The starting design is a nanobody that rests against the helices of its target, small ribosomal subunit protein uS15 from the Patescibacteria group.

Target sequence: MKKSTVKKAEAPKKVDIQNTSPTGEDKQKIITLFSTKQGDTGSPEVQVAILTWKVLKLQDHLGQNPKDNHSRRGLLKIISKRRRILNYIKSQEVKRYDKVSKKIADFQASYSPSA

Starting nanobody: QLQLVESGGGLVQPGGSLRLSCEASGSDFSNRVLAWYRQAPGKQRELVAWILRIPFSSYADSVKGRFTISRDNAKNTVYLQMNSLRPEDTAIYYCAALRLSYRDISDHWGKGTPVTVSS

Folding the sequences together gives this model.
Amino acid sequence: MKKSTVKKAEAPKKVDIQNTSPTGEDKQKIITLFSTKQGDTGSPEVQVAILTWKVLKLQDHLGQNPKDNHSRRGLLKIISKRRRILNYIKSQEVKRYDKVSKKIADFQASYSPSA
Amino acid sequence: QLQLVESGGGLVQPGGSLRLSCEASGSDFSNRVLAWYRQAPGKQRELVAWILRIPFSSYADSVKGRFTISRDNAKNTVYLQMNSLRPEDTAIYYCAALRLSYRDISDHWGKGTPVTVSS
């Protein structure tokens, strides 16, 4: 019987990918750190921060599960989306891009890998 | 276990100054994002200032030019120098240390130190 695939098609990809999204509490923490305006819950900066956290989670997961090609493809999609948003910010205002890039680098540096 | 203790709050007249301190006990202080938040009665908690491991700092627009955040890693302490205080700065001020993990954003908070700016 082949792969297997029956199992792959059912649950894990939806659960795994959605489990990288921040919960309401953690999303609010990101909004607080990255918002540039009052009430700014969906700005490009907040989106980049959320995507950065997803990248970190997937990289951590793949470090422990290097053969999970489904998650690897998901990671590549998220990296591409983040790059497009960063390019948008840069095209609007270089100072805005520089500020968010420094905040993102510091945010990444605070990441604690899971056991 | 990281623990944070704020001090330096109090009552001050408009135009006055206060210096808040937050002393951390425990390891891993230098690898965390350190921030000051405040919460006025009936309002949401808001970020006031944050500081990176190396001397980069960021401020809410409402406090730029008046507040200065700094850190002393040798003393495991972060400071908030508040100048030209206004009544709208009245709030409980919280020190926070944040770190990302796989499952969540890990945060540690002090109990807060009240600041009242009033005649």
């Amino acid at each position: 019987m082949k792969k297997s695939t029956v199992k792959k098609a059912e649950a894990p990809k939806k659960v795994d990918i959605q489990n990288t999204s921040p919960t309401g509490e953690d999303k609010q923490k990101i909004i607080t750190l990255f918002s540039t305006k009052q009430g700014d819950t969906g700005s490009p900066e907040v989106q980049v921060a959320i995507l950065t956290w997803k990248v970190l989670k997937l990289q951590d997961h793949l470090g422990q599960n290097p053969k999970d090609n489904h998650s690897r493809r998901g990671l590549l999609k998220i990296i591409s989306k983040r790059r497009r948003i960063l390019n948008y910010i840069k095209s609007q205002e270089v100072k805005r891009y520089d500020k968010v890039s420094k905040k993102i680098a510091d945010f990444q540096a605070s990441y604690s890998p899971s056991a | 276990q990281l623990q944070l203790v704020e001090s330096g709050g109090g009552l001050v007249q408009p135009g006055g100054s206060l210096r808040l301190s937050c002393e951390a006990s425990g390891s891993d202080f230098s690898n965390r994002v350190l921030a000051w938040y405040r919460q006025a009665p009936g309002k949401q908690r808001e970020l006031v200032a944050w500081i990176l491991r190396i001397p980069f700092s960021s401020y809410a627009d409402s406090v730029k030019g008046r507040f200065t955040i700094s850190r002393d890693n040798a003393k495991n302490t972060v400071y908030l120098q508040m100048n030209s205080l206004r009544p709208e700065d009245t709030a409980i001020y919280y020190c926070a240390a944040l770190r990302l993990s796989y499952r969540d954003i890990s945060d540690h908070w002090g109990k807060g130190t009240p600041v009242t700016v009033s005649s």

Numbering runs sequentially along each chain, with no antibody scheme. The binder's framework and CDR2 cover target T32 and L33, and CDR2 also reaches target K102, K103 and D106. In CDR3, L100 and I105 both lie against target W53, Y102 leans on target K57, and D107 forms a salt bridge with target K29. All structures and outcomes here are a model's predictions, plausible but untested by experiment.

Each round edits the best design so far, called the parent.

## Round 1: W50R and I105P

Does the W50R, I105P variant hold on to the target more tightly?

Result: Seemingly not; its predicted grip loosens. In the parent, W50 covers target L33 and K103, while I105 packs against target D26, K29, I30 and W53 and makes backbone hydrogen bonds. The variant cannot be placed reliably. Arginine brings positive charge near a lysine and proline removes a backbone NH, so either could be responsible.

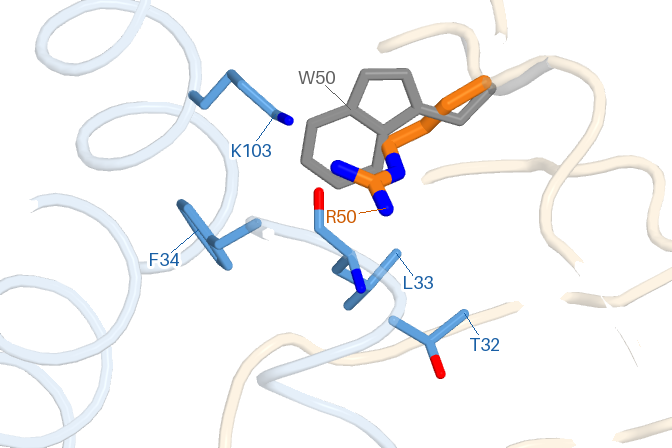
W50R overlaid on the parent's pose, with the old side chain gray, the new one orange, and target T32, L33, F34 and K103 blue. These views use one predicted model apiece and draw its polar contacts as dashes; some don't hold up in repeat predictions, and the text doesn't count them.

## Round 2: D104F and I105N

Would the D104F, I105N variant bind less well than the parent?

Result: Yes, less well, the model predicts. Binder D104 only grazes target D26 and W53, and the variant's position is uncertain. Phenylalanine may crowd the loop, or polar asparagine may be a poor match for the surface that I105 covers.

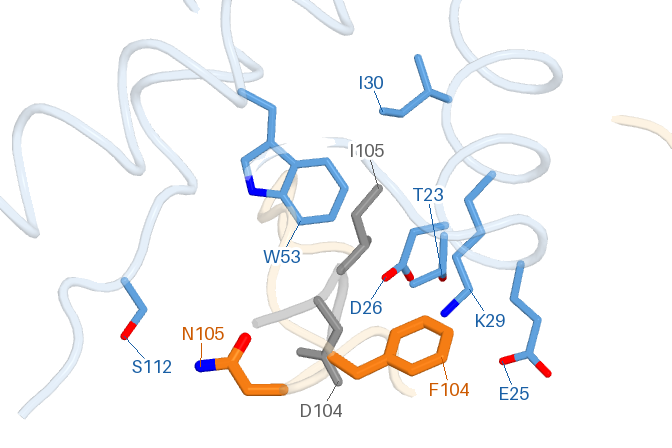
D104F and I105N overlaid on the parent's pose, near target D26, K29, I30 and W53.

## Round 3: I54L and D104G

Do I54L and D104G damage binding?

Result: They don't; predicted binding improves greatly, and both edits pass into the new parent. Where I54 has no lasting contact, L54 packs against target D106 and forms a backbone hydrogen bond with it. G104 stays at the margin, but removing a negative charge near target D26 may help. Binder F56 also gains contact with target D106, while L100 and S101 lose hydrogen bonds to target S110 and W53, respectively. Neither edit can take the credit alone.

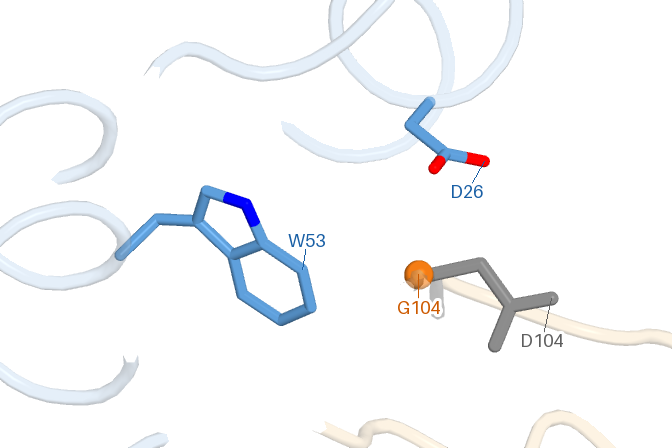
D104G beside target D26 and W53.

## Round 4: R53Y and L54H

Does the R53Y, L54H variant bind less well than the parent?

Result: Yes, it is predicted to bind less well. Binder R53 makes a backbone hydrogen bond to target D106 and rests on target A109 and S110, whereas tyrosine merely brushes them. H54 hydrogen-bonds to target D106 but loses leucine's packing. Together, the rings appear to seat CDR2 less snugly on this helix.

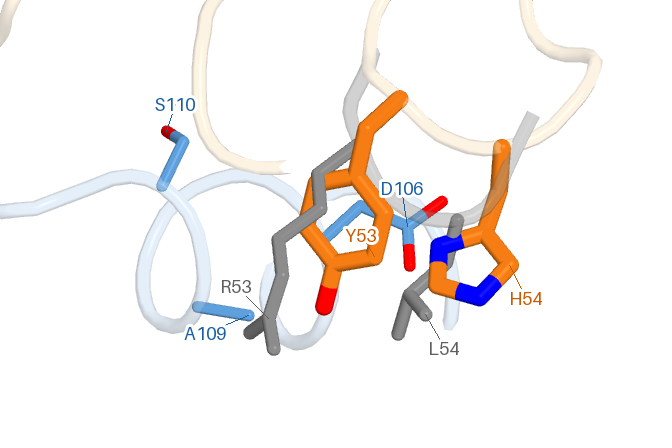
R53Y and L54H beside target D106, A109 and S110.

## Round 5: G104N

Would you keep the G104N variant or drop it?

Result: Drop it; predicted binding suffers. Asparagine, like glycine, hardly meets target D26 and W53, yet the whole binder shifts. It gains packing on target T32, L33 and K103, but L54 lets go of target D106 and Y102 loses its hydrogen bond to target K57. Glycine may permit a loop shape that a side chain disturbs.

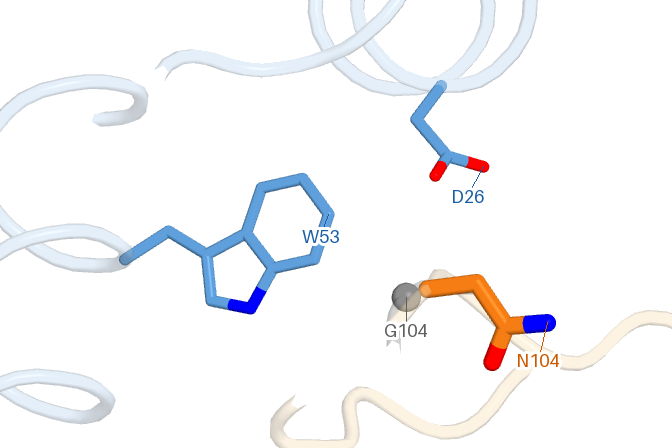
G104N beside target D26 and W53.

## Round 6: Y102N

Does the Y102N variant hold on more tightly?

Result: Seemingly not; its modelled grip loosens. Asparagine keeps the backbone hydrogen bonds to target K57 and Y111 and adds a hydrogen bond to target S114, but gives up tyrosine's packing against target K57 and D60. The new bond, which must compete with water, probably does not repay that loss.

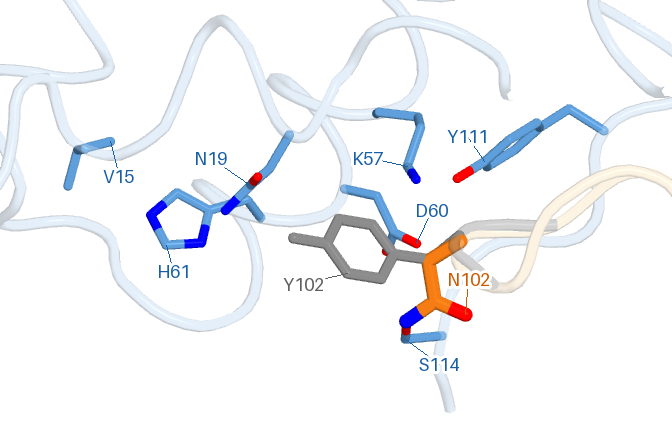
Y102N among target K57, D60, Y111 and S114.

## Round 7: F56D

Would the F56D variant bind less well than the parent?

Result: Yes, weaker binding is expected. F56 lies across target K102, K103 and D106. Aspartate loses that packing and puts its negative charge close to target D106. Repulsion is a likely cost, and a new contact between binder Y102 and target H61 does not make up the difference.

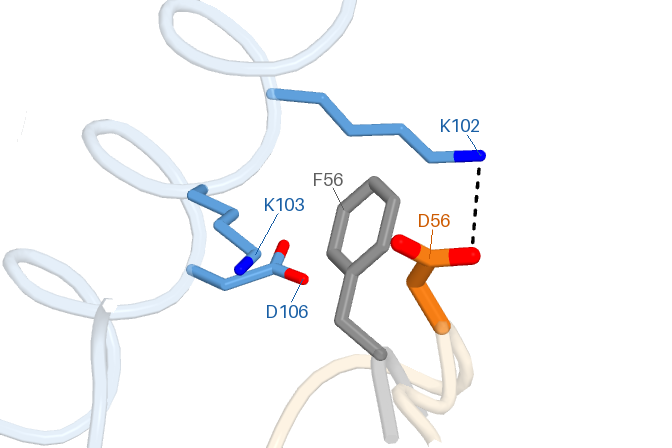
F56D beside target K102, K103 and D106.

## Round 8: L100F and S101P

Do L100F and S101P damage binding?

Result: They do; predicted binding suffers badly. Binder L100 nestles among target W53, F107 and Y111 and pairs its backbone with that of target S112, while S101 makes little contact. No dependable arrangement emerges for the variant. Phenylalanine may overfill the aromatic pocket, or proline may distort the adjacent backbone.

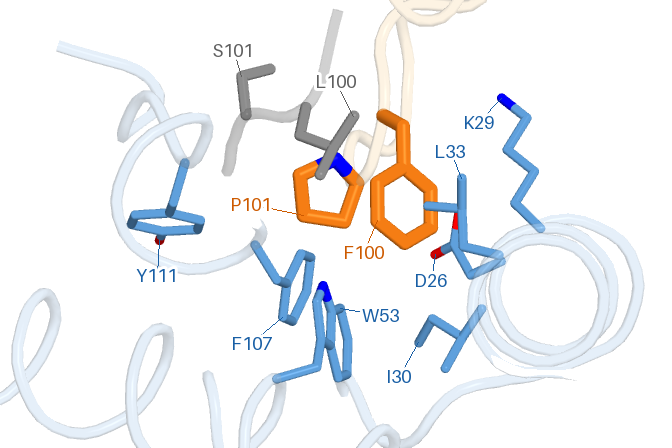
L100F and S101P near target W53, F107 and Y111.

## Round 9: F56S

Does the F56S variant bind less well than the parent?

Result: No, it is predicted to bind better, and it becomes the parent. Serine gives up the ring's packing on target K102 and K103 but stays against target D106, adding backbone and side-chain hydrogen bonds to it. Binder L100 also gains contact with target S110. A neutral hydroxyl can donate to a carboxylate, which may explain why serine fares so differently from aspartate.

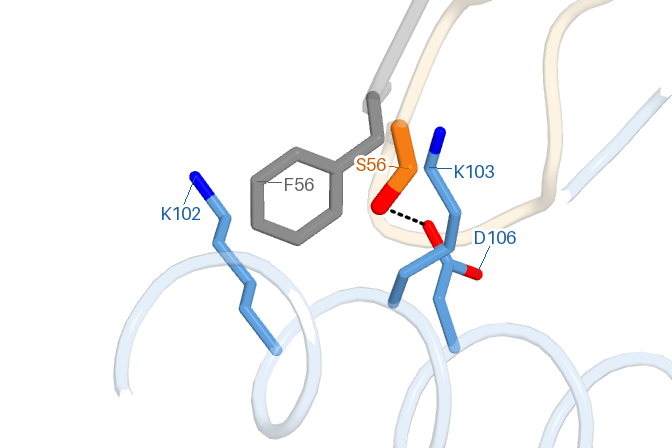
F56S beside target K102, K103 and D106.

## Round 10: S56I and I105Y

Would you keep the S56I, I105Y variant or drop it?

Result: Drop it; computed binding falls sharply. Isoleucine removes the hydroxyl that bonds to target D106, and tyrosine puts a large ring where I105 fits against target D26, K29 and W53. The new contacts are too uncertain to read, and this round cannot divide the blame.

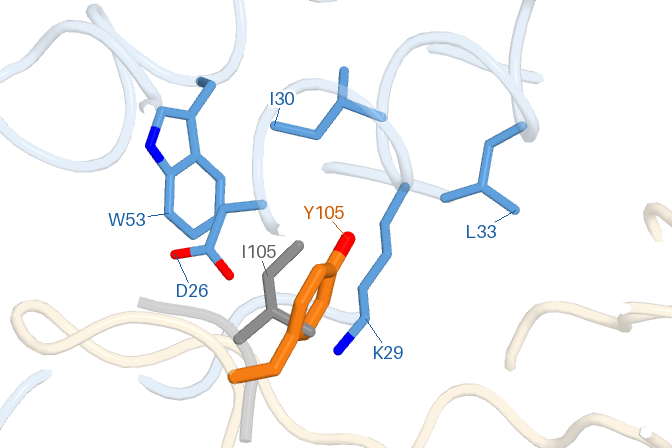
I105Y overlaid on the parent's pose, near target D26, K29, I30 and W53.

## Round 11: I105L

Does the I105L variant hold on more tightly?

Result: Seemingly not; its predicted grip loosens drastically. Leucine matches isoleucine in size and greasiness but branches one carbon farther from the backbone. With no trustworthy structure for the variant, we can only infer that the site formed by target D26, K29 and W53 is selective about shape.

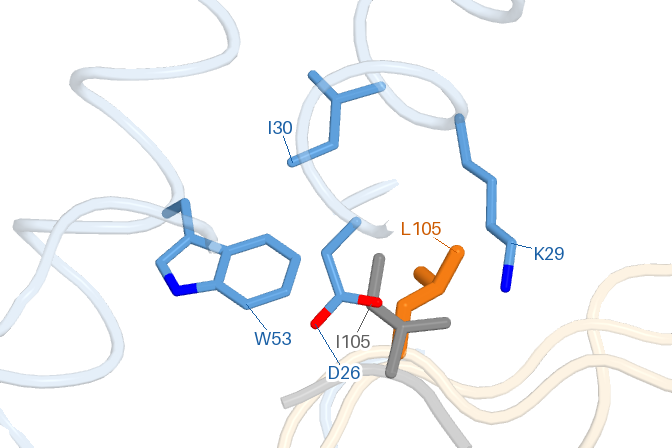
I105L among target D26, K29, I30 and W53.

## Round 12: L100M and I105N

Would the L100M, I105N variant bind less well than the parent?

Result: Yes, far less well in the model. Both of the binder's aliphatic contacts with target W53 change at once, and the variant finds no clear placement. Methionine is more flexible than leucine and asparagine is costly to bury, so either may undermine this hydrophobic cluster.

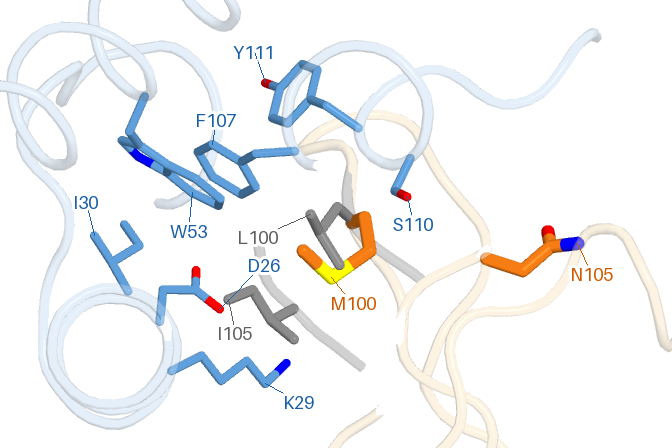
L100M and I105N near target D26, K29, W53, F107 and Y111.

## Round 13: W50D

Does W50D damage binding?

Result: It does; predicted binding suffers severely. In this parent, W50 spreads over target K29 and L33. An aspartate might seem a good partner for the lysine, but the model gives no convincing complex. As with arginine in round 1, a charged side chain probably cannot replace the broad, largely nonpolar ring.

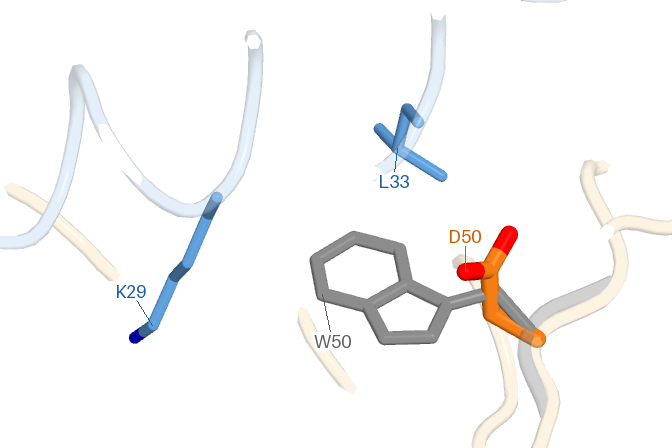
W50D overlaid on the parent's pose, beside target K29 and L33.

## Round 14: P55G and Y102I

Does the P55G, Y102I variant bind less well than the parent?

Result: No, its predicted binding is better, and both edits are carried forward. P55 scarcely reaches target D106, whereas G55 forms a backbone hydrogen bond with it, plausibly because glycine has the NH that proline lacks. I102 retains the backbone bonds to target K57 and Y111, and the packing moves from target K57 and D60 to V15, D60 and H61. Binder L52 also picks up target F107. Either edit, or both, could supply the gain.

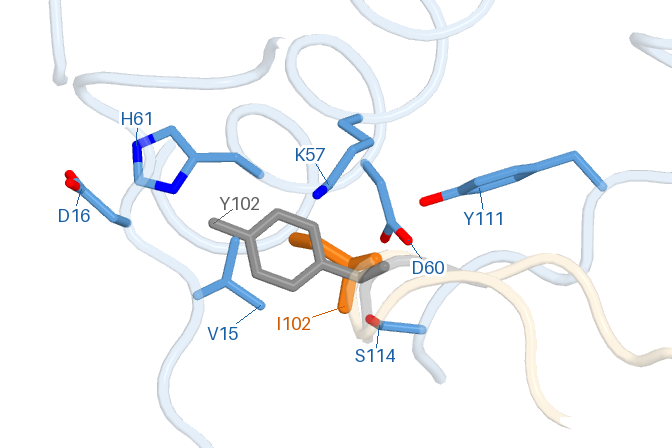
Y102I among target V15, K57, D60, H61 and Y111.

## Round 15: G104R and D107E

Would you keep the G104R, D107E variant or drop it?

Result: Drop it; modelled binding suffers heavily. R104 only skims target D26. E107 preserves the salt bridge with target K29, but the longer side chain brings its charge near target E25. Binder R99 gains target A115, while I102 loses target H61. Charge repulsion and the loss of glycine are both plausible causes.

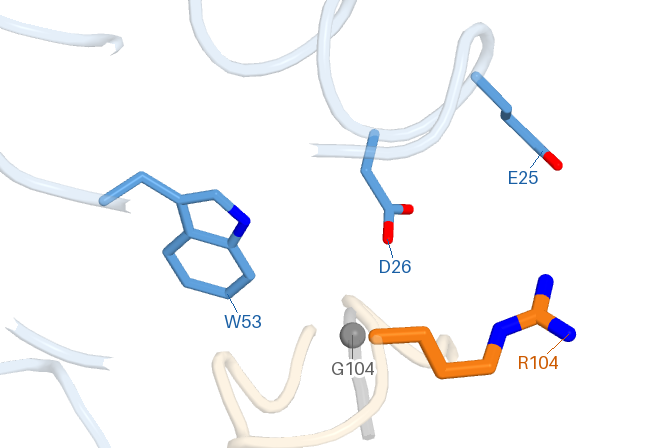
G104R near target E25, D26 and W53.

## Round 16: S56I

Does the S56I variant hold on more tightly?

Result: Seemingly not; its predicted grip stays similar, and the parent stands. Isoleucine loses the side-chain hydrogen bond to target D106, keeps the backbone bond and adds packing on target K103, apparently an even trade. Binder D61 also loses its hydrogen bond to target Q38. This tolerance points to I105Y as the main problem in round 10, although the parent there differs.

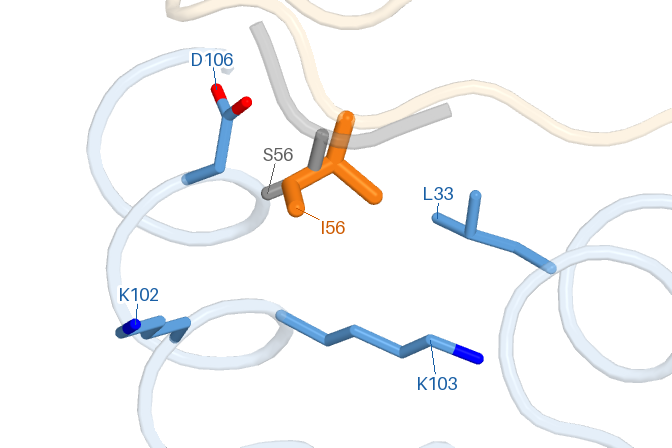
S56I near target L33, K102, K103 and D106.

## Round 17: S58A and I102Y

Would the S58A, I102Y variant bind less well than the parent?

Result: No, it is expected to bind about as well, so the parent stays. A58 swaps serine's hydrogen bond to the backbone of target T32 for packing, and still touches target L33. Y102 returns to target K57 and D60, leaving V15 and H61. This hints that P55G matters in round 14, though S58A could be masking a cost of tyrosine.

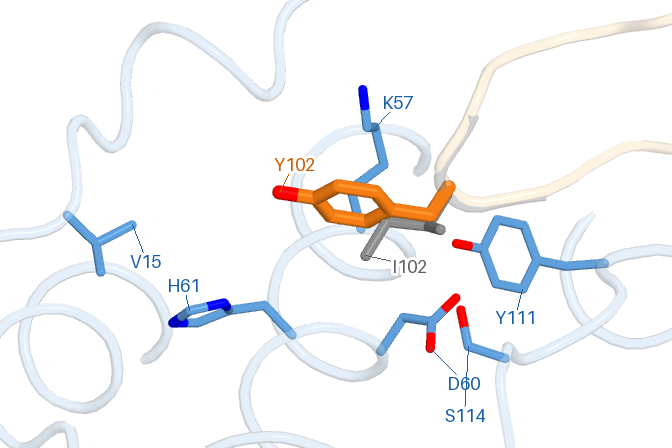
I102Y among target V15, K57, D60 and H61.

## Round 18: S56F and S58D

Do S56F and S58D damage binding?

Result: They don't; predicted binding is stable, and the parent is unchanged. F56 loses the hydroxyl's bond to target D106 but spreads across target K99, K102, K103 and D106. D58 leaves target T32 and L33 for salt bridges with target K99 and K103. Since serine beats phenylalanine in round 9, these bridges may be offsetting a loss.

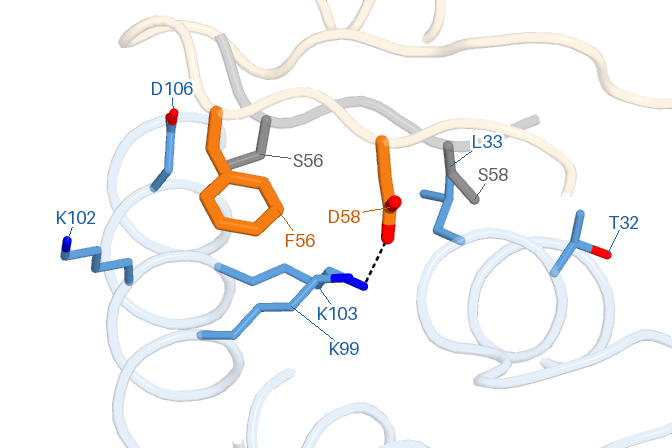
S56F and S58D near target T32, L33, K99, K102, K103 and D106.

## Round 19: N31D and S101D

Does the N31D, S101D variant bind less well than the parent?

Result: No, about as well by prediction, and neither edit is kept. Binder position 31, in CDR1, remains at the fringe near target S110, while D101 turns a glancing contact with target S112 into packing. Both charges probably stay exposed enough to cost little.

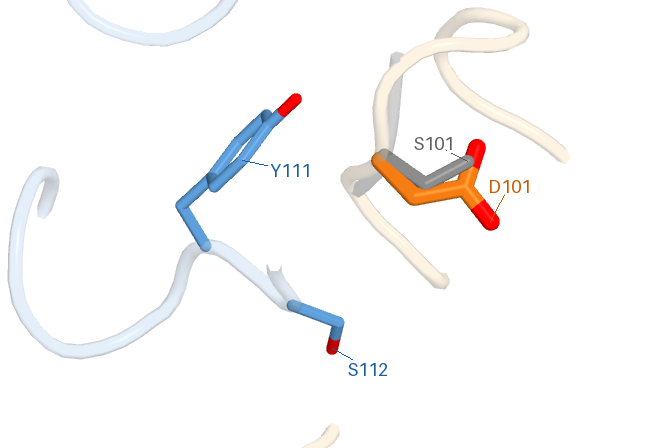
S101D beside target Y111 and S112.

## What the target favors

The best design overall comes from round 14. It carries I54L, P55G, F56S, Y102I and D104G, has a confidently modelled interface, and is predicted to bind far better than the start.

Final nanobody: QLQLVESGGGLVQPGGSLRLSCEASGSDFSNRVLAWYRQAPGKQRELVAWILRLGSSSYADSVKGRFTISRDNAKNTVYLQMNSLRPEDTAIYYCAALRLSIRGISDHWGKGTPVTVSS

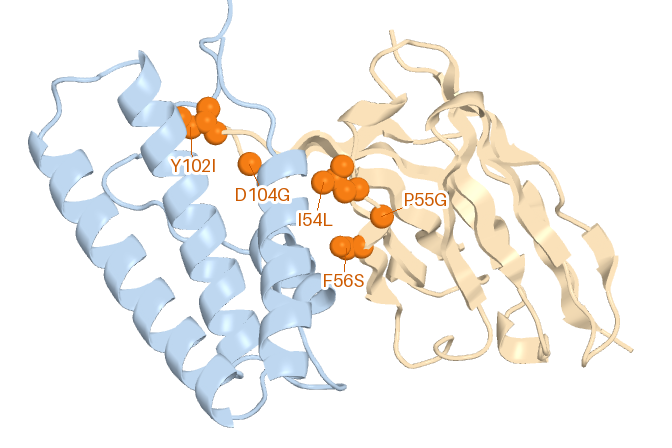
The final complex, with the target pale blue, the binder pale orange, and side chains that differ from the start as orange spheres.

In CDR3, the predictions favor leucine at 100 and isoleucine at 105, fitted around target W53. They prefer glycine at 104 and a side chain that packs well at 102, such as isoleucine or tyrosine, with aspartate retained at 107 to meet target K29.

In CDR2, they favor tryptophan at 50 over target K29 and L33, and an R53, L54, G55, S56 loop that gathers backbone hydrogen bonds around target D106. Binder position 56 also accepts isoleucine, and positions 31, 58 and 101 show some latitude in the combinations tried.

The predictions argue against charge at binder position 50, an acid at 56 beside target D106, a small polar residue at 102, and a side chain at 104. Above all, they warn against reshaping binder positions 100 and 105, where even exchanging isoleucine for leucine at 105 carries a large predicted cost.